The target is an ArsR family regulatory protein from Corynebacterium.

Target sequence: MQTVKAAALFKVLSDPTRLQLLYLVAENPERLCCVDLSEALAVSAPTVTHHMKKLADANLVTRHKRGKWAYYEIVNDEFARVHELIRTL

Starting nanobody, numbered sequentially along the chain: EVQLVESGGGLVQPGGSLTLSCAASGFTISDHWTAWYRQAPGKKRELVAGISSSGRTRYMDSVKGRFTISRDNAKNSVYLQMNSLRAEDTAVYYCAALYRTEYRASMYWGQGTLVTVSS

Predicted starting complex, target first:
Amino acid sequence: MQTVKAAALFKVLSDPTRLQLLYLVAENPERLCCVDLSEALAVSAPTVTHHMKKLADANLVTRHKRGKWAYYEIVNDEFARVHELIRTL
Amino acid sequence: EVQLVESGGGLVQPGGSLTLSCAASGFTISDHWTAWYRQAPGKKRELVAGISSSGRTRYMDSVKGRFTISRDNAKNSVYLQMNSLRAEDTAVYYCAALYRTEYRASMYWGQGTLVTVSS
């Protein structure tokens, strides 16, 4: 992986709230609703949307709207790529 | 061990009412976000209603005004009062709670209780 691409990925992962959101999605095999995320971390809906967009733009999660609420799940292939990057250091 | 046990499902006619109960053990339910999800045949599981540790409630649009989530801290239980039931409310209903430790969080699920709305 090019160092520029790797640095961009780490920058996406560098926020504590965004990491906690990622862990919530990763550790729950059922899709989580944005309401669950907002309530779990006591953060506003716009804050959840902001962080989850950053993760989705980096291809770490997928977003699916059902009715008025968004649901999220991990992108396994991209998550595996992050693990491989760390393993090779 | 964390457990959630649902009860109260059954067969009911359109326009009828039903109360679902969720008894929690292994943790204090009022300290956590707790929710009812439902899954209809061939559909994905969806959030119906939830209640926060502070008592704030959230509802999906199609159930607002018909369903009420509530909590009884003395019984360590969460309830879903369902009124004006419709055929589209037919589903398996799951109680869920978001249990956190300092390192991770997991959504815990009950086994589900079937609600059938049919004439």

All structures and binding effects here are computed, and would need experiments to confirm them.

The first step, S52A with Y59E and S106A, gives a predicted loss of affinity. The original residues only graze the target: Ser52 at Glu39, Tyr59 at Lys68 and Trp69, and Ser106 at Glu27 and Asn28. The variant cannot be placed reliably, and no single mutation can be blamed. The starting design remains the parent, the best design so far.

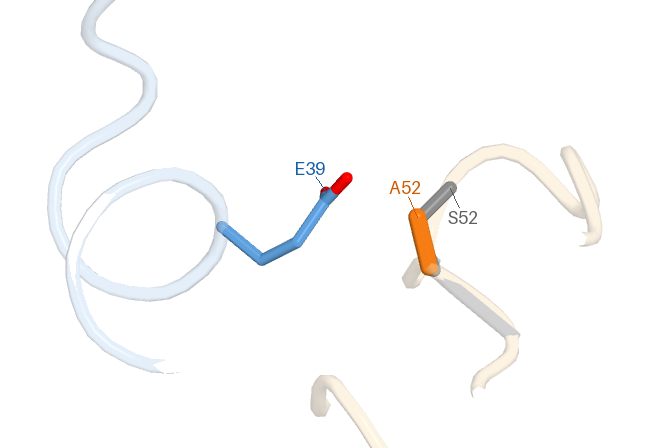
S52A overlaid on the parent's pose near target Glu39, with the old side chain gray, the new one orange and the target blue. Dashes in these pictures mark polar contacts in a single prediction; the description keeps to bonds found in a majority of the models.

L98I is predicted to make a better binder than the parent. In CDR3, Leu98 rests against target Ala40, whereas Ile98 also reaches Leu24 and Leu32. Isoleucine is the same size but branches closer to the backbone, a shape that seems to fit this hydrophobic patch better. Although binder Leu47 loses touch with target Val35, the mutation is kept.

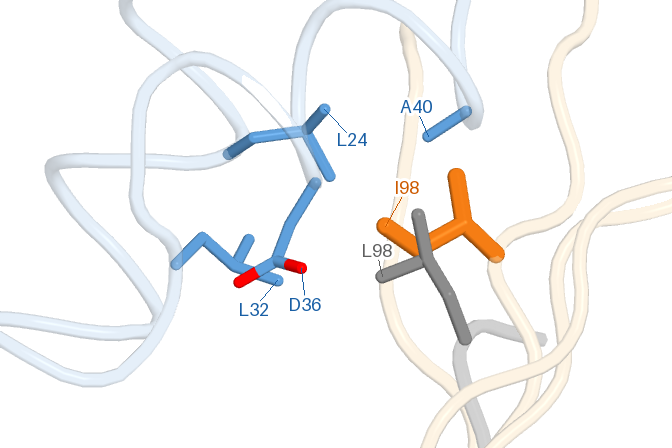
L98I with target Leu24, Leu32, Asp36 and Ala40.

For R104K with A105P, both in CDR3, the model expects binding to rise. Lys104 does what arginine did, lying against target Tyr23 and forming a salt bridge with Glu27. Pro105 gives up alanine's backbone hydrogen bond to target Gln20 but extends its packing from Gln20 and Leu24 to Tyr23 and Leu41. The ring may add nonpolar contact and stiffen the loop, though its effect is not isolated. Both mutations carry forward.

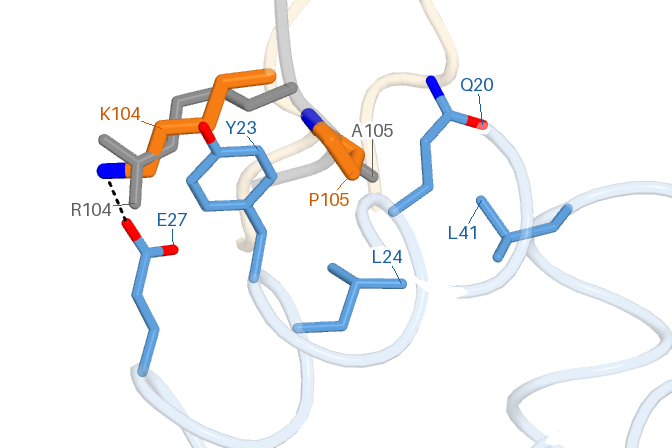
A105P and R104K with target Gln20, Tyr23, Leu24, Glu27 and Leu41.

Variant S52R brings a large predicted loss of affinity. Ser52, in CDR2, now sits against target Glu39, so a positive charge looks attractive, yet the variant has no dependable pose. Arginine may simply be too bulky here, and serine stays.

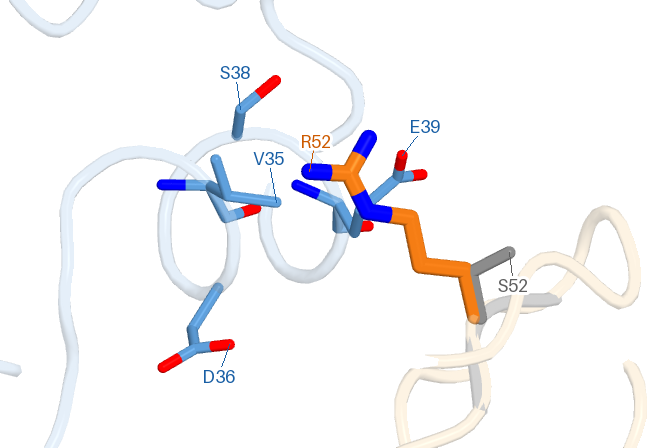
S52R overlaid on the parent's pose, with target Val35, Asp36, Ser38 and Glu39.

With S52N, R56K and M107F, the nanobody is expected to be a poorer binder than the parent. Asn52 adds a hydrogen bond to target Glu39, but its CDR2 neighbor Lys56 loses the salt bridge arginine made to that residue. In CDR3, Phe107 touches target Leu32 and Asp36, where methionine touched Asn28 and Leu32. Either the lost bridge or the shifted packing could be responsible, and all three mutations are dropped.

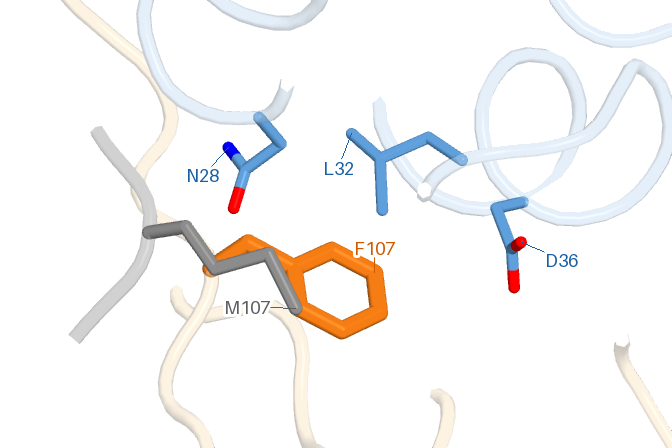
M107F with target Asn28, Leu32 and Asp36.

For E102D, K104R and S106R in CDR3, binding is expected to rise. Residue 102 only brushes target Gln20 in either form. Arg104 stays against target Tyr23 but no longer pairs with Glu27, while Arg106 replaces serine's hydrogen bond to Glu27 with a salt bridge. Position 106 may be the better place from which to meet that charge. The three are kept as a set.

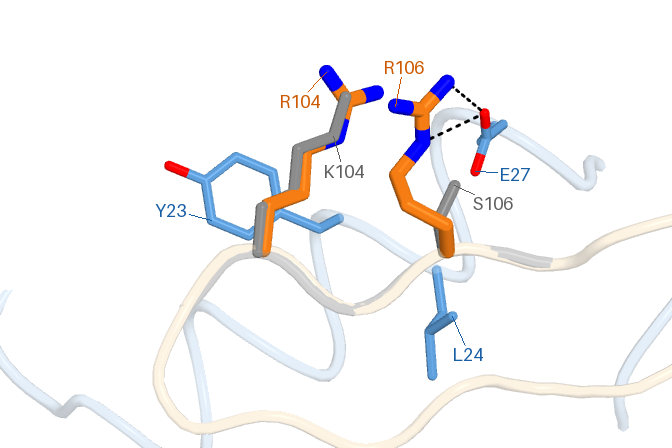
K104R and S106R with target Tyr23, Leu24 and Glu27.

Combining S30G and R100K leads to a predicted drop in affinity. Position 30, in CDR1, has no lasting target contact before or after, and Lys100 in CDR3 leans on target Leu41 as arginine did. The contacts do not explain the drop, and the parent stands.

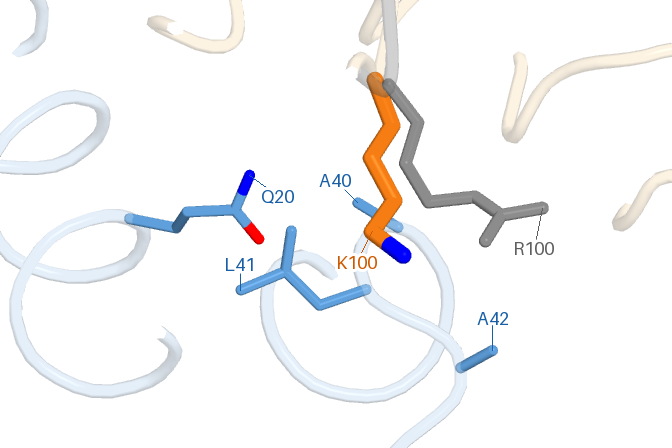
R100K with target Gln20, Ala40, Leu41 and Ala42.

I29S, R100K and M107L together are predicted to weaken binding. Residue 29, in CDR1, makes no stable target contact either way, and Lys100 still meets target Leu41. Leu107 keeps target Asn28 but loses Leu32, and binder Tyr103 loses its backbone hydrogen bond to target Gln20. These losses may matter, but this step cannot separate the mutations. None is kept.

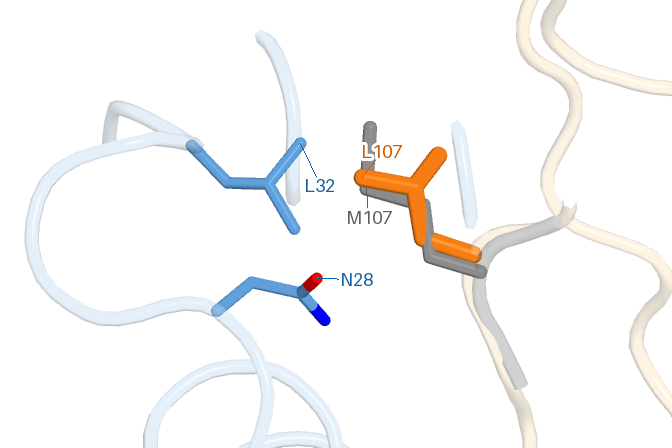
M107L with target Asn28 and Leu32.

For R100K with M107L, the model expects binding to fall sharply, so a loss does not require I29S. Lys100 retains target Leu41, and this time Leu107 retains both Asn28 and Leu32, leaving no clear explanation in the contacts. The pair is discarded.

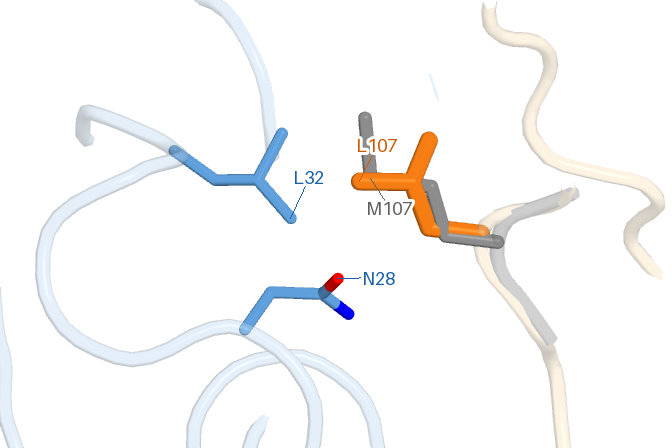
M107L beside target Asn28 and Leu32.

M107L alone produces a large predicted loss of affinity, which isolates its cost. Leucine touches target Asn28 but not Leu32, and binder Arg58 slips off target Val35. Methionine's longer, unbranched chain probably settles between Asn28 and Leu32 more comfortably, even compared with a leucine that reaches both. Met107 stays.

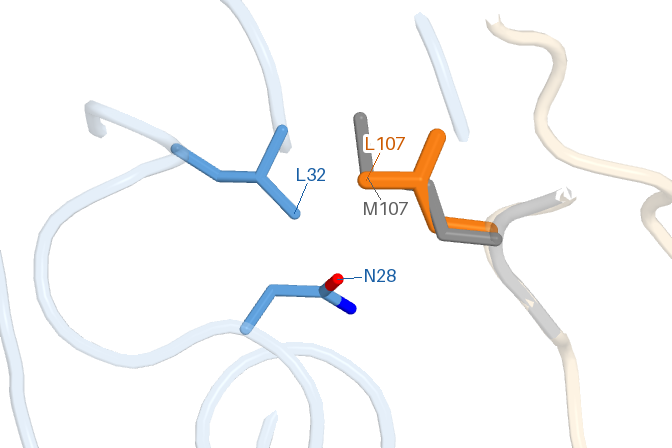
M107L and the target's Asn28 and Leu32.

R58Y in CDR2 is predicted to give a poorer binder than the parent. Arg58 forms a salt bridge with target Asp36, hydrogen bonds to Tyr71 and lies against Val35 and Trp69. Tyrosine keeps only Val35 and adds packing and a hydrogen bond at Glu39. Binder Trp33 and Tyr37 pick up hydrogen bonds to Asp36, but these apparently cannot replace what arginine supplied, so the parent is unchanged.

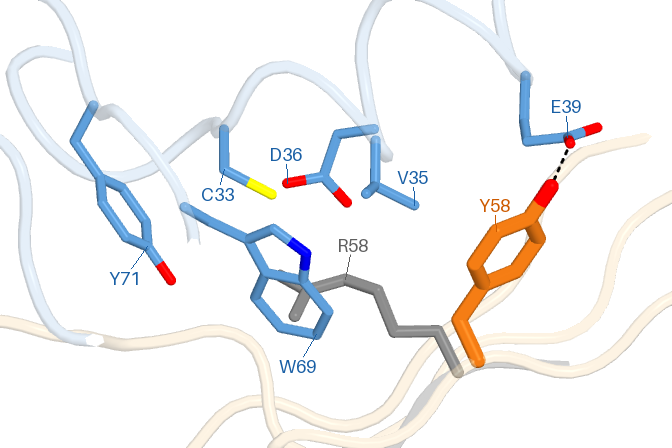
R58Y with target Cys33, Val35, Asp36, Glu39, Trp69 and Tyr71.

For W33K, predicted binding falls steeply. Trp33, in CDR1, spreads across target Leu32, Asp36, Glu39 and Ala40, while the lysine variant finds no convincing placement. Even beside two acidic residues, a broad ring seems more useful than a positive charge, and tryptophan is retained.

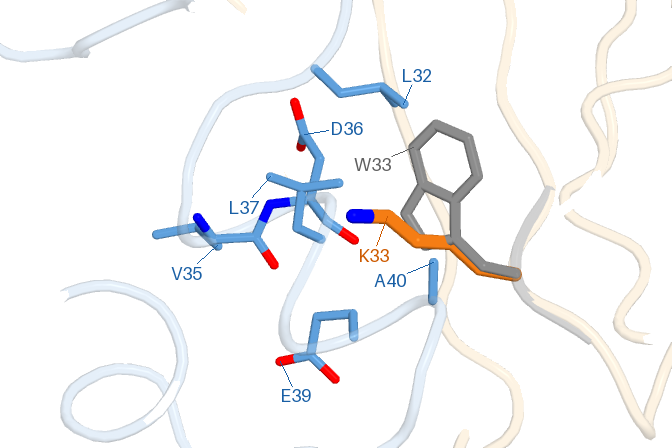
W33K overlaid on the parent's pose, with target Leu32, Val35, Asp36, Leu37, Glu39 and Ala40.

The variant with W33Y, Y103V and R104K shows a large predicted affinity loss. Tyr33 hydrogen bonds to target Asp36 and still touches Glu39, but lets go of hydrophobic Leu32 and Ala40. Val103 loses the backbone hydrogen bond to target Gln20, while Lys104 regains a salt bridge to Glu27. Binder Arg58 also parts from target Asp36 and Trp69. The damage may be spread over several loops, and nothing carries forward.

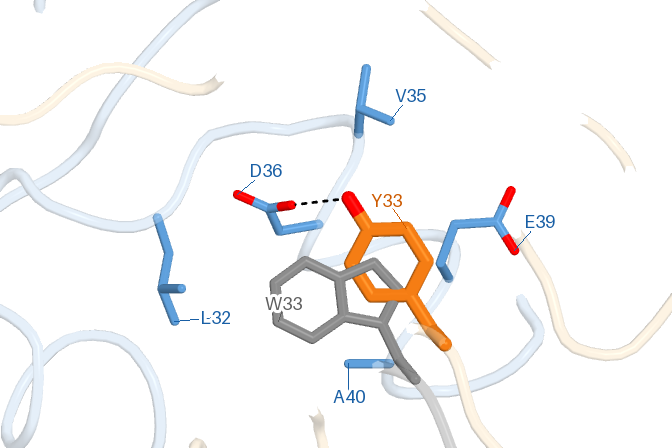
W33Y with target Leu32, Val35, Asp36, Glu39 and Ala40.

With R58K, the nanobody is predicted to be a weaker binder than the parent. Lysine preserves the salt bridge to target Asp36 and the contact with Trp69, but loses Val35 and the hydrogen bond to Tyr71. Taken with R58Y, this suggests the site needs both charge and the reach of arginine's flat guanidinium group. Arg58 stays.

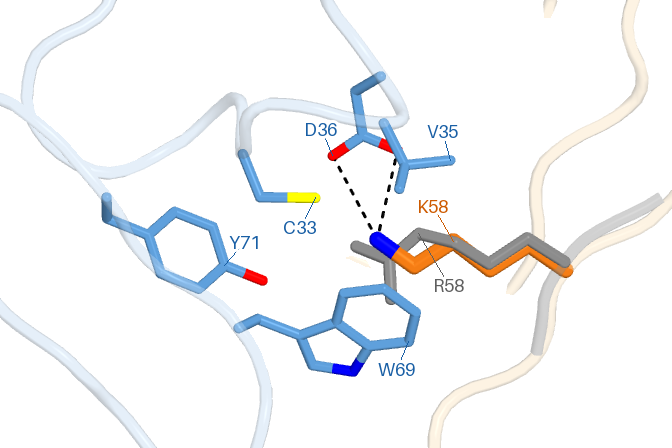
R58K with target Cys33, Val35, Asp36, Trp69 and Tyr71.

For T101S with M107L, the model expects much weaker binding. In CDR3, Ser101 keeps threonine's backbone hydrogen bond to target Gln20. Leu107 loses target Leu32 and binder Arg58 loses target Val35, just as with M107L alone, making leucine the probable cause. Neither mutation is adopted.

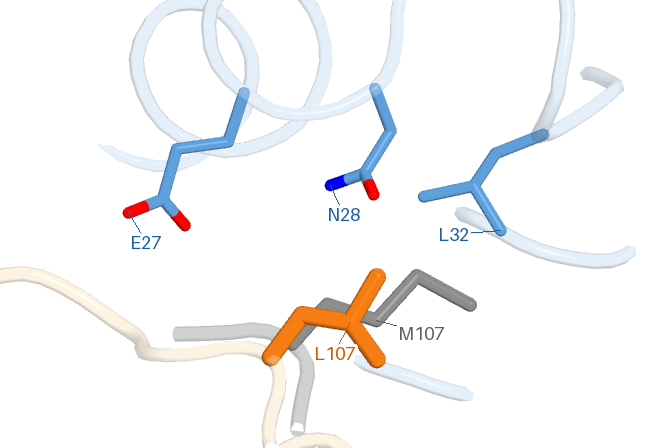
M107L with target Glu27, Asn28 and Leu32.

Y99I with R100K leaves predicted affinity about level. Neither tyrosine nor isoleucine at CDR3 position 99 holds a target contact, and Lys100 preserves the packing against target Leu41. That contact may need only the hydrocarbon stretch shared by lysine and arginine. With no clear gain, the parent remains.

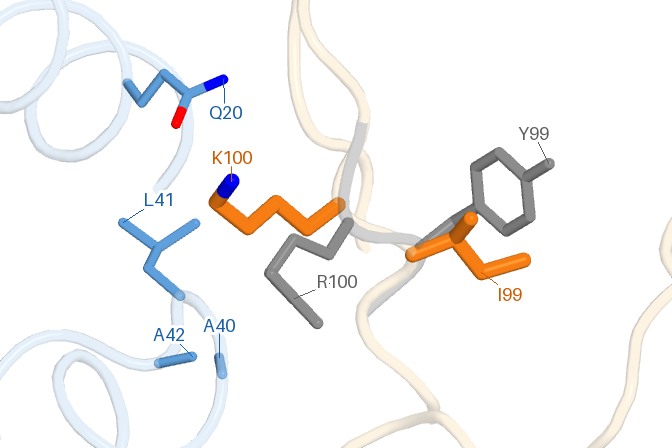
R100K and Y99I with target Gln20, Ala40, Leu41 and Ala42.

Y99I, R100K and T101S give a binder expected to be on par with the parent. Residue 99 still has no stable partner, Lys100 meets target Leu41, and Ser101 keeps the bond to target Gln20. A backbone hydrogen bond can plausibly survive the loss of threonine's methyl group. These mutations are not taken up.

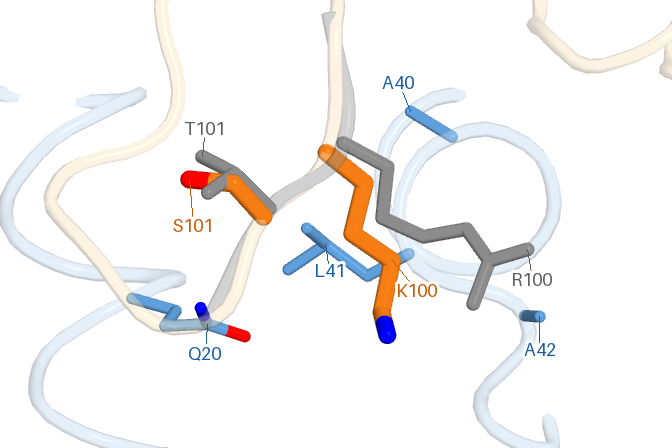
R100K and T101S with target Gln20, Ala40, Leu41 and Ala42.

The best design overall comes from the sixth step. It carries L98I, E102D, A105P and S106R, with position 104 back at its original arginine. It is predicted to bind far better than the start, with moderate confidence in the modelled interface.

Final sequence: EVQLVESGGGLVQPGGSLTLSCAASGFTISDHWTAWYRQAPGKKRELVAGISSSGRTRYMDSVKGRFTISRDNAKNSVYLQMNSLRAEDTAVYYCAAIYRTDYRPRMYWGQGTLVTVSS

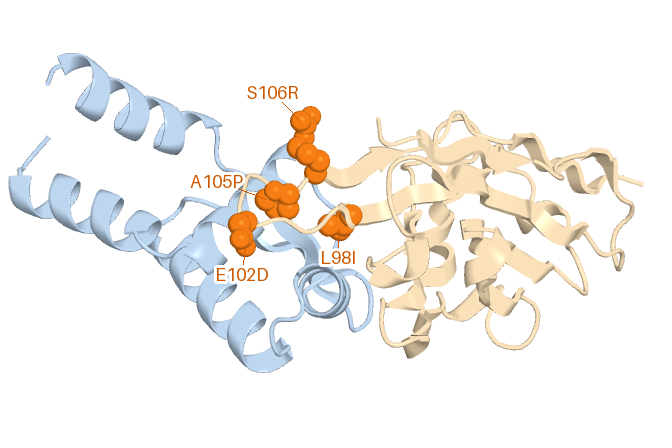
The final complex, with the target pale blue, the binder pale orange and side chains that differ from the start as orange spheres.

The predictions favor a binder whose CDR3 fits closely against the target's nonpolar surface: isoleucine at 98 on Leu24, Leu32 and Ala40, and flexible methionine at 107 on Asn28 and Leu32. Proline at 105, against target Tyr23, Leu24 and Leu41, and arginine at 106, facing Glu27, also belong to the favored design, though each arrives with other mutations. Outside CDR3, the preference is for a broad tryptophan at 33, a small serine at 52, and arginines at 56 and 58 to pair with target Glu39 and Asp36, with firmer evidence for 58.

Positions 99 to 101 appear to tolerate the substitutions tried. The clearest things to avoid are leucine at 107, arginine at 52, lysine at 33, and lysine or tyrosine at 58. In these models, positive charge near the target's acidic residues seems to help only when the side chain carrying it also fits.